Reshaping a minibinder against a Tenacibaculum maritimum Arm DNA-binding domain-containing protein

Target sequence: MQGKIFLNTREGQQLKNGAYPLICELTGNGKQKSFSLKMKFLDEEWNYEKQEPKKDKAKILIVRRKKSLLDNLLIKSIDDPKITDHSHLL

Starting binder sequence: SLLLESGELSPRDARMIARIIEMIEILKELADPDPEVSRRIDRVIERMRRVLRGNLREVIEGSDEEIAEEHNDLVSFILEYALSVYERILSQ

Folding the sequences together gives this model.
Amino acid sequence: MQGKIFLNTREGQQLKNGAYPLICELTGNGKQKSFSLKMKFLDEEWNYEKQEPKKDKAKILIVRRKKSLLDNLLIKSIDDPKITDHSHLL
Amino acid sequence: SLLLESGELSPRDARMIARIIEMIEILKELADPDPEVSRRIDRVIERMRRVLRGNLREVIEGSDEEIAEEHNDLVSFILEYALSVYERILSQ
Repeated sequence: MQGKIFLNTREGQQLKNGAYPLICELTGNGKQKSFSLKMKFLDEEWNYEKQEPKKDKAKILIVRRKKSLLDNLLIKSIDDPKITDHSHLL
Repeated sequence: SLLLESGELSPRDARMIARIIEMIEILKELADPDPEVSRRIDRVIERMRRVLRGNLREVIEGSDEEIAEEHNDLVSFILEYALSVYERILSQ
């Protein structure tokens, strides 16, 4: 299983107020699933190189926690061959 | 583990179930679902924990097809994976 957290600037994903949703995307065995992290940012608020907020320290820490949770999820998904063999669900 | 009183649940299968529970718990914190979805996930986690405590037959007799509305695609995949693991253990 692979995954990433990013600001979803794909076509049609911009919210009414011009912000973009922060999403997590998981990929495995030709399947892709995404879900909202229930945060949103304007383009100018987001650091695309680091994939985190530019200035809001509280939001930076929240995003870093979300990344840490994702990393832990991904590590657990590869440590068991049976989990890898069932990746058609993930 | 009381299922293991007869020696039916292997240590390998117990570790796999425990890891899936951890993954579902991480996913729940990551996705931060609304309370109704969170409760549905918690019921699945509890059923899996009952398997670890040796209550496998009670879990098998129950239906667990609840789907989280807000995160249907991803949460559904994790729950379907958990059910698939249970079914394979039972077929051994």

The site on this Arm DNA-binding domain-containing protein is a hydrophobic patch (Phe35, Leu37, Leu69, Leu70, Leu73) bordered by basic residues, including Lys33, Arg65, Lys66 and Lys76. The 92-residue binder meets it mainly with helices 2 and 5. All structures and binding outcomes here are computed, not measured. Replacements are always in the binder, and each variant is compared with the working design, the best so far.

Binder Glu29 forms a salt bridge with target Arg65, Leu30 rests in the patch, and Leu74 touches target Lys33 and Phe35. What is the predicted consequence of E29D/L30I/L74M for target engagement?

Result: Probably weaker engagement. The pose shifts, the shorter Asp29 loses the salt bridge, Ile30 no longer reaches target Leu37, and Met74 makes no lasting contact. Reach and shape seem to matter even when charge and hydrophobicity are conserved.

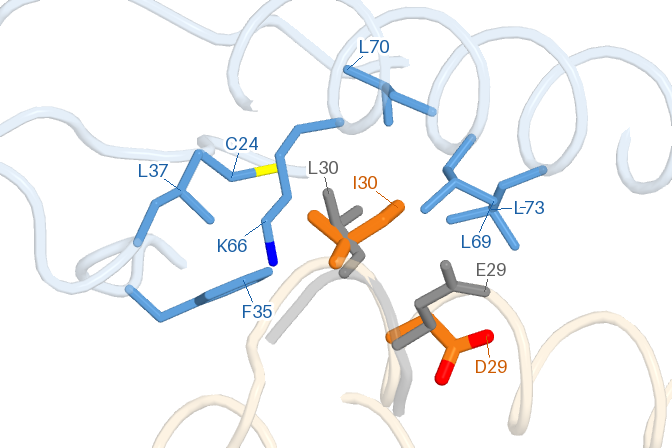
L30I/E29D near target Phe35, Leu37 and Lys66, with old side chains gray, new ones orange and target residues blue. Here and below, any dashes link polar atoms that lie close in one sampled model; the discussion ignores those that don't recur across predictions.

Binder Arg19 lies against target Lys76, Asp79 and Asp80, Glu29 pairs with target Arg65, and loop residue Pro33 grazes target Lys38. Is R19Q/E29Q/P33R expected to bind more tightly?

Result: No; predicted binding is far weaker. No reliable complex emerges. Removing two charges that complement the target may be responsible.

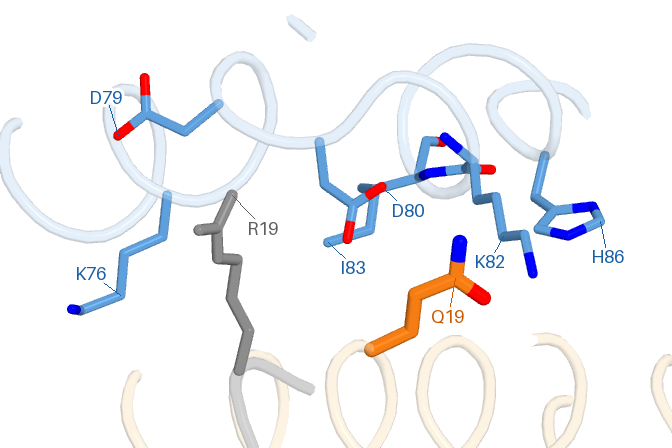
R19Q, overlaid on the earlier pose, near target Lys76, Asp79 and Asp80.

On binder helix 5, Asp73 touches target Lys33, Phe77 touches target Lys31 and Lys33, and Val85 has no regular partner. How does D73G/F77Y/V85A alter the modelled interaction?

Result: It is predicted to stay about the same. Gly73 loses contact, while Tyr77 meets target Leu26, Lys33 and Leu90. Either Asp73 contributes little or the changes offset one another. The starting design stays.

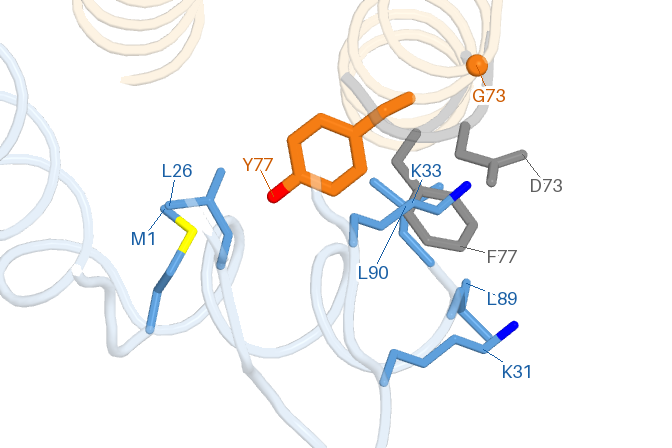
F77Y/D73G near target Leu26, Lys31, Lys33 and Leu90.

Binder Glu29, Leu30 and Pro33 face target Arg65, the patch and Lys38, respectively. Is E29S/L30W/P33I predicted to be a stronger or weaker binder?

Result: Much weaker, by prediction. The binder cannot be placed with confidence. Tryptophan may be too bulky for the patch, and serine cannot form the salt bridge.

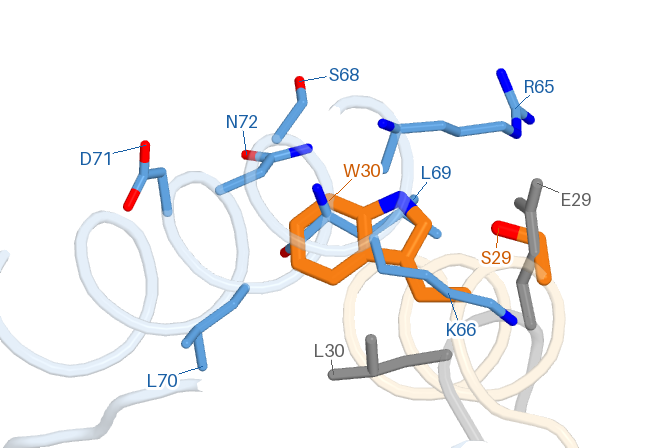
L30W/E29S, overlaid on the earlier pose, near target Arg65, Lys66 and Leu69.

Binder Ser6 in helix 1 and Glu61 and Gly62 in helix 4 make no sustained target contact. Does S6G/E61R/G62E send predicted binding up or down, or leave it flat?

Result: Up in the prediction, and this becomes the working design. The new residues also stay off the target, but the pose shifts: binder Met16, Glu80 and Tyr81 now reach target Pro81, Lys31 and Met1, respectively. The effect appears indirect, and the contacts do not reveal its cause.

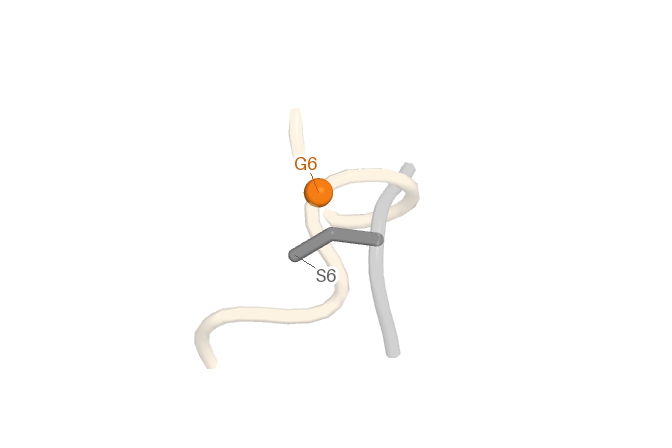
S6G, with the old binder overlaid on the new pose and no target residue nearby.

Binder Ile26 nestles among target Leu69, Asn72, Leu73 and Lys76, Tyr81 touches target Met1, and Ser84 brushes target Asn29. Is there reason to worry about I26V/Y81H/S84A?

Result: Yes, binding is predicted to worsen greatly. Val26 loses target Lys76, His81 meets target Ile83, and Ala84 skims target His86. Binder Met16 and Arg88 also lose contacts. The smaller valine may underfill its place, though its effect is not isolated.

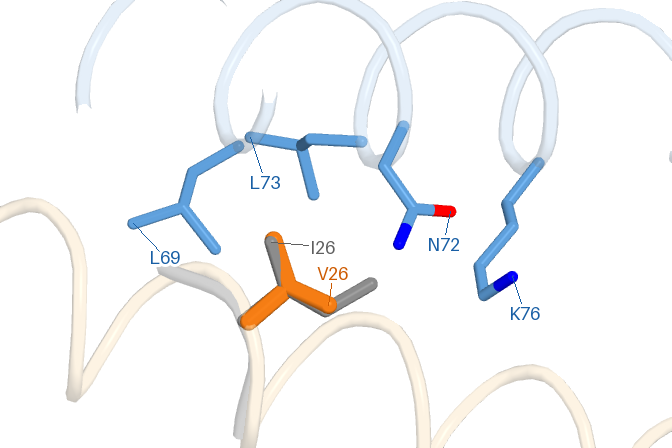
I26V beside target Leu69, Asn72, Leu73 and Lys76.

Binder Ala31 and Leu74 both lean on target Phe35, and Tyr81 on target Met1. What does A31T/L74A/Y81W do to predicted engagement?

Result: Probably much weaker engagement. Thr31 keeps its contact, but Ala74 and Trp81 have no stable partner, and binder Leu27 also leaves target Phe35. Uncovering that aromatic ring is a plausible cost.

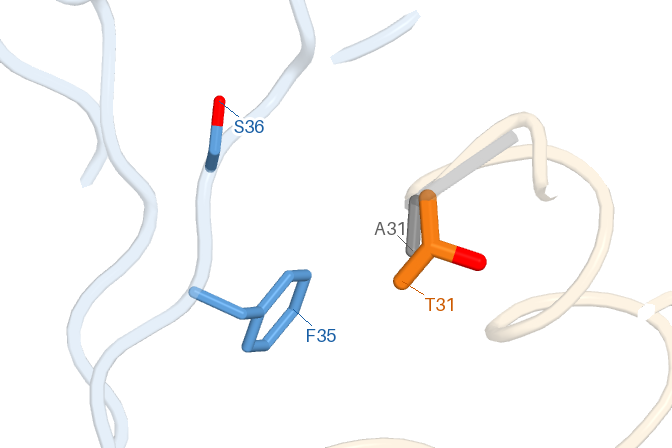
A31T beside target Phe35 and Ser36.

Binder Arg19 touches target Lys76 and Asp79, Leu30 occupies the patch, and Phe77 meets target Met1, Leu26, Gly28 and Lys33. Is R19H/L30M/F77L expected to bind more tightly?

Result: Yes, predicted binding is tighter, and this becomes the working design. In a shifted pose, His19 hydrogen-bonds to the backbone of target Lys76 and touches Thr84. Met30 reaches target Cys24 while keeping Phe35, Leu37, Leu69 and Leu70. Leu77 meets target Lys33 and Leu90, and binder Glu80 gains a salt bridge to that lysine. Flexible, unbranched methionine may fill the patch better, but the gain belongs to the three replacements together.

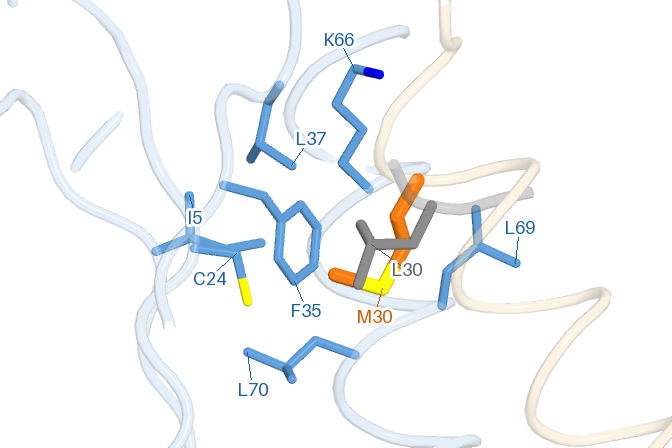
L30M among target Cys24, Phe35, Leu37, Leu69 and Leu70.

Binder Met16 contacts target Ile83, Leu77 contacts target Lys33 and Leu90, and Tyr81 now rests on target Leu89. How does M16I/L77F/Y81W alter the modelled interaction?

Result: The predicted interaction is greatly diminished. Ile16 disengages, Phe77 keeps only target Lys33, Trp81 scarcely reaches target Leu90, and binder Glu80 loses its salt bridge. The larger rings together may keep helix 5 from seating.

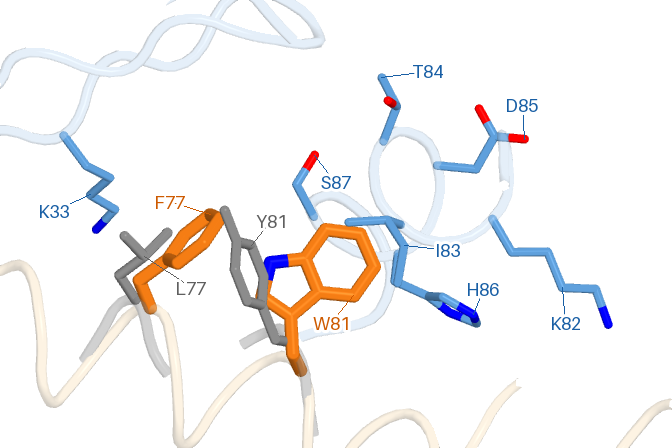
Y81W/L77F near target Lys33, Ile83 and His86.

Binder Glu22 forms a salt bridge with target Lys76, Ile26 lies along the same target helix, and Leu77 touches target Lys33 and Leu90. Is E22L/I26L/L77N predicted to be stronger or weaker?

Result: Far weaker, as computed. There is no dependable pose to inspect. A lost charge pair, altered branching at 26 and a polar amide at 77 could each contribute.

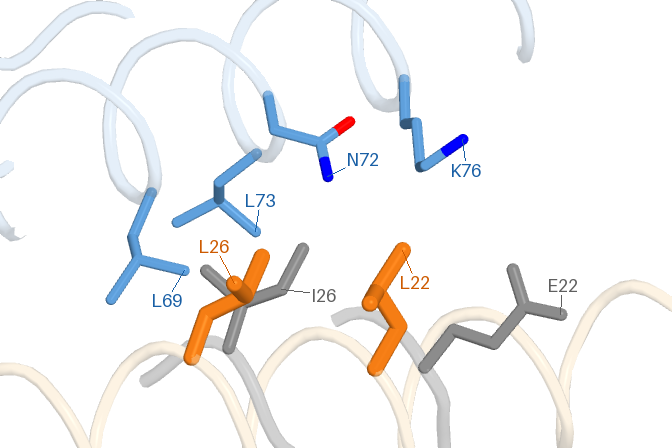
I26L/E22L beside target Leu69, Asn72, Leu73 and Lys76.

Binder His19 touches target Lys76 and Thr84, Met30 extends to target Cys24, and Leu74 covers target Phe35. Is predicted binding up, down or flat with H19R/M30L/L74A?

Result: Predicted binding is sharply down. The pose shifts, and although Arg19 forms a salt bridge with target Asp79, Leu30 misses target Cys24 and Ala74 leaves target Phe35. The added charge pair apparently cannot repay the lost packing.

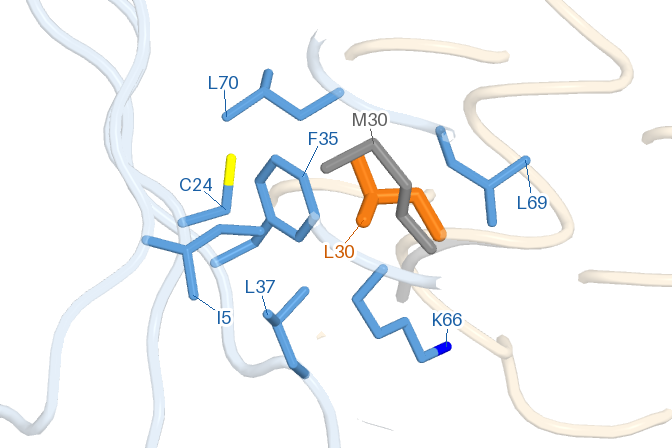
M30L among target Cys24, Phe35, Leu37 and Leu70.

Binder His19 bonds to the backbone of target Lys76, while Leu77 and Tyr81 meet target Leu90 and Leu89. Should H19R/L77F/Y81W be a concern?

Result: Yes, binding is predicted to worsen. Arg19 keeps the hydrogen bond and Phe77 adds target Leu26, but Trp81 only grazes target Leu89. Binder Glu80 and Ser84 lose target Lys33 and His88, as in the other L77F/Y81W variant, again suggesting that this pair disturbs helix 5.

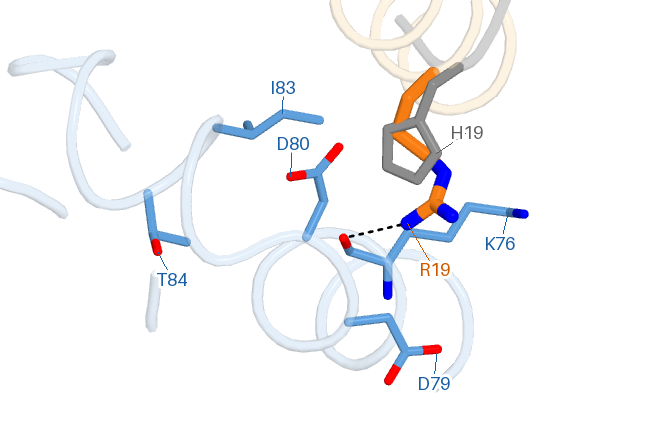
H19R near target Lys76, Asp79, Ile83 and Thr84.

Along binder helix 5, Leu74, Tyr81 and Ser84 touch target Phe35, Leu89 and His88, respectively. What consequence is predicted for engagement with L74H/Y81R/S84T?

Result: Probably much weaker engagement. None of the new residues holds a contact, and the shifted pose brings binder Arg12 near the like-charged target Lys82. Histidine and arginine are likely poor partners for these hydrophobic surfaces.

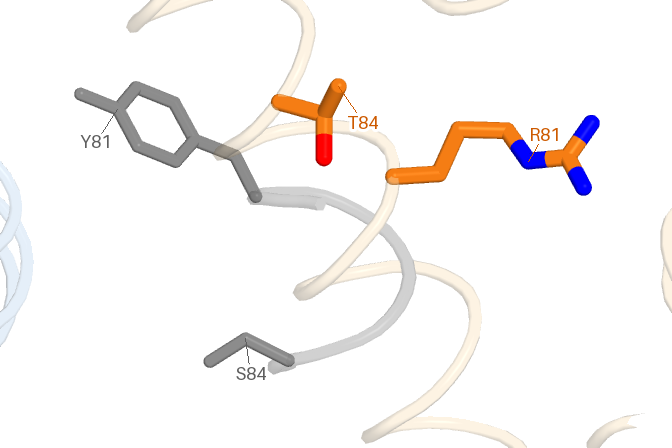
Y81R/S84T, with the old binder overlaid on the new pose and no target residue nearby.

Binder Met30 and Leu74 share target Phe35, while Asp73 now only brushes target Lys33 and Ser34. Is M30T/D73H/L74M expected to bind more tightly?

Result: No; predicted binding is far weaker. Placement of the binder is uncertain. Short, polar threonine probably cannot fill the patch, and losing Leu74 may add to the cost.

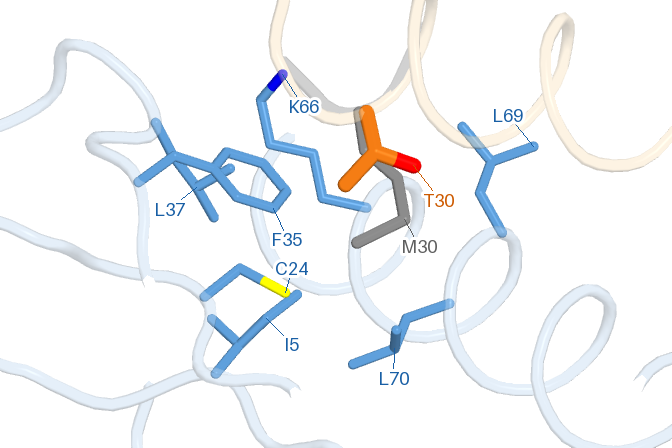
M30T among target Cys24, Phe35, Leu37 and Leu69.

Binder Ile26 sits against target Leu69 and Leu73, while Glu29 and Glu80 pair with target Arg65 and Lys33. How does I26H/E29Y/E80M alter the modelled interaction?

Result: The predicted interaction is greatly diminished, with no trustworthy pose. Likely causes are the removal of two salt bridges and a polar ring facing leucines.

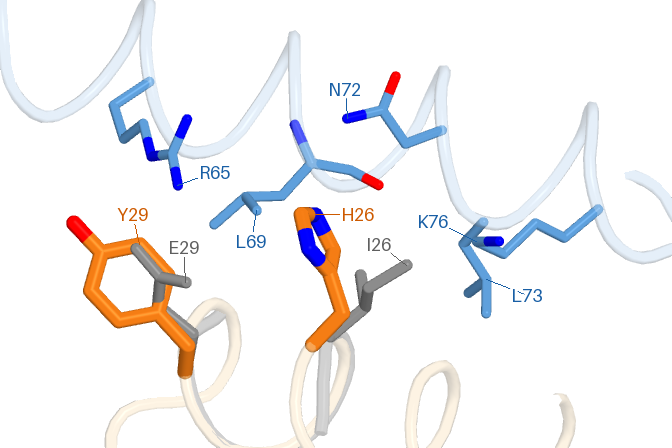
I26H/E29Y, overlaid on the earlier pose, near target Arg65, Leu69 and Leu73.

Binder His19 hydrogen-bonds to target Lys76, Leu27 spans target Phe35 and Leu73, and Leu74 touches the same phenylalanine. Is H19F/L27A/L74M predicted to be stronger or weaker?

Result: Much weaker in the prediction, which yields no convincing complex. Phenylalanine's side chain cannot donate the hydrogen bond, and alanine probably leaves a gap over the patch.

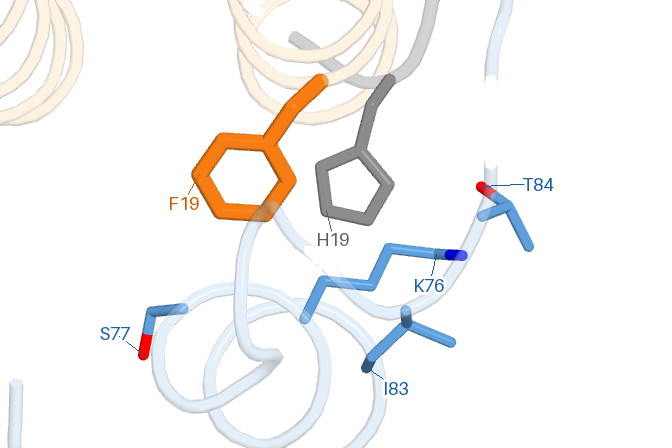
H19F near target Lys76, Ser77, Ile83 and Thr84.

Binder His19, Met30 and Tyr81 engage target Lys76, the patch and Leu89, respectively. Is predicted binding up, down or flat with H19Y/M30Y/Y81A?

Result: Predicted binding is far down, and the pose is unresolved. Like tryptophan, tyrosine may be too bulky and rigid at 30, while alanine at 81 offers little packing surface.

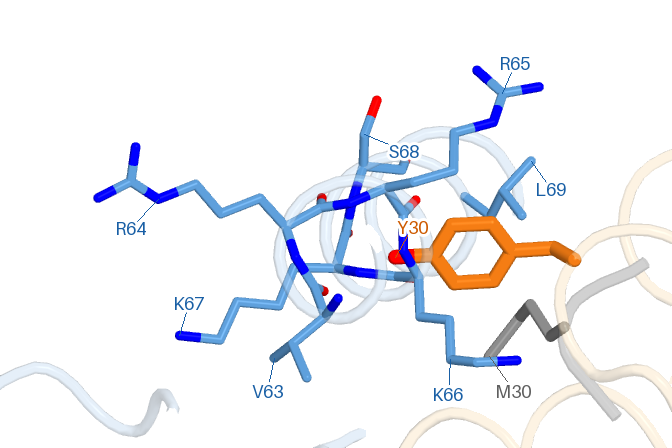
M30Y, overlaid on the earlier pose, near target Arg65, Lys66 and Leu69.

The best design overall combines S6G/E61R/G62E with R19H/L30M/F77L. It is predicted to bind far better than the start, with a confidently modelled interface.

Final binder sequence: SLLLEGGELSPRDARMIAHIIEMIEILKEMADPDPEVSRRIDRVIERMRRVLRGNLREVIRESDEEIAEEHNDLVSLILEYALSVYERILSQ

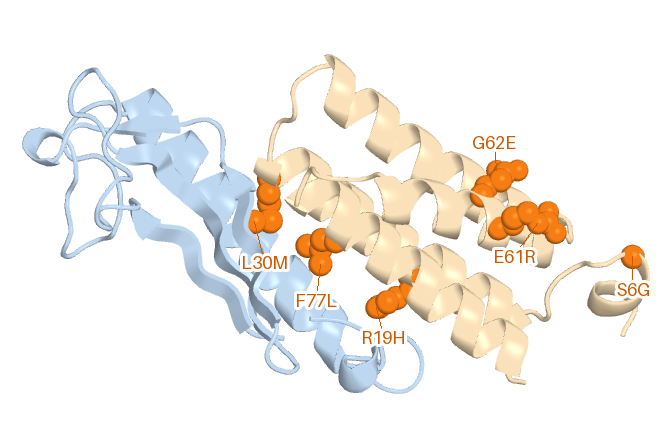
The final complex, with the target pale blue, the binder pale orange and side chains that differ from the start as orange spheres.

Because replacements come in groups, preferences at single positions are inferences. The predictions favor a hydrophobic face on binder helix 2, where Met23, Ile26, Leu27, Met30 and Ala31 cover the patch around target Phe35, Leu69 and Leu73. Position 30 appears to suit a long, nonaromatic side chain, and position 19 a hydrogen-bond donor such as histidine. On helix 5, they favor Leu74, Leu77 and Tyr81 against target Phe35, Leu90 and Leu89. Around the rim, acidic binder residues Glu22, Glu29 and Glu80 answer target Lys76, Arg65 and Lys33, while binder Met16 and Arg88 hold the target loop around Ile83.

The predictions disfavor variants with aromatic or beta-branched residues at binder position 30, with replacements of Ile26, Leu74 or Tyr81, with a shortened Leu27, or without the rim glutamates.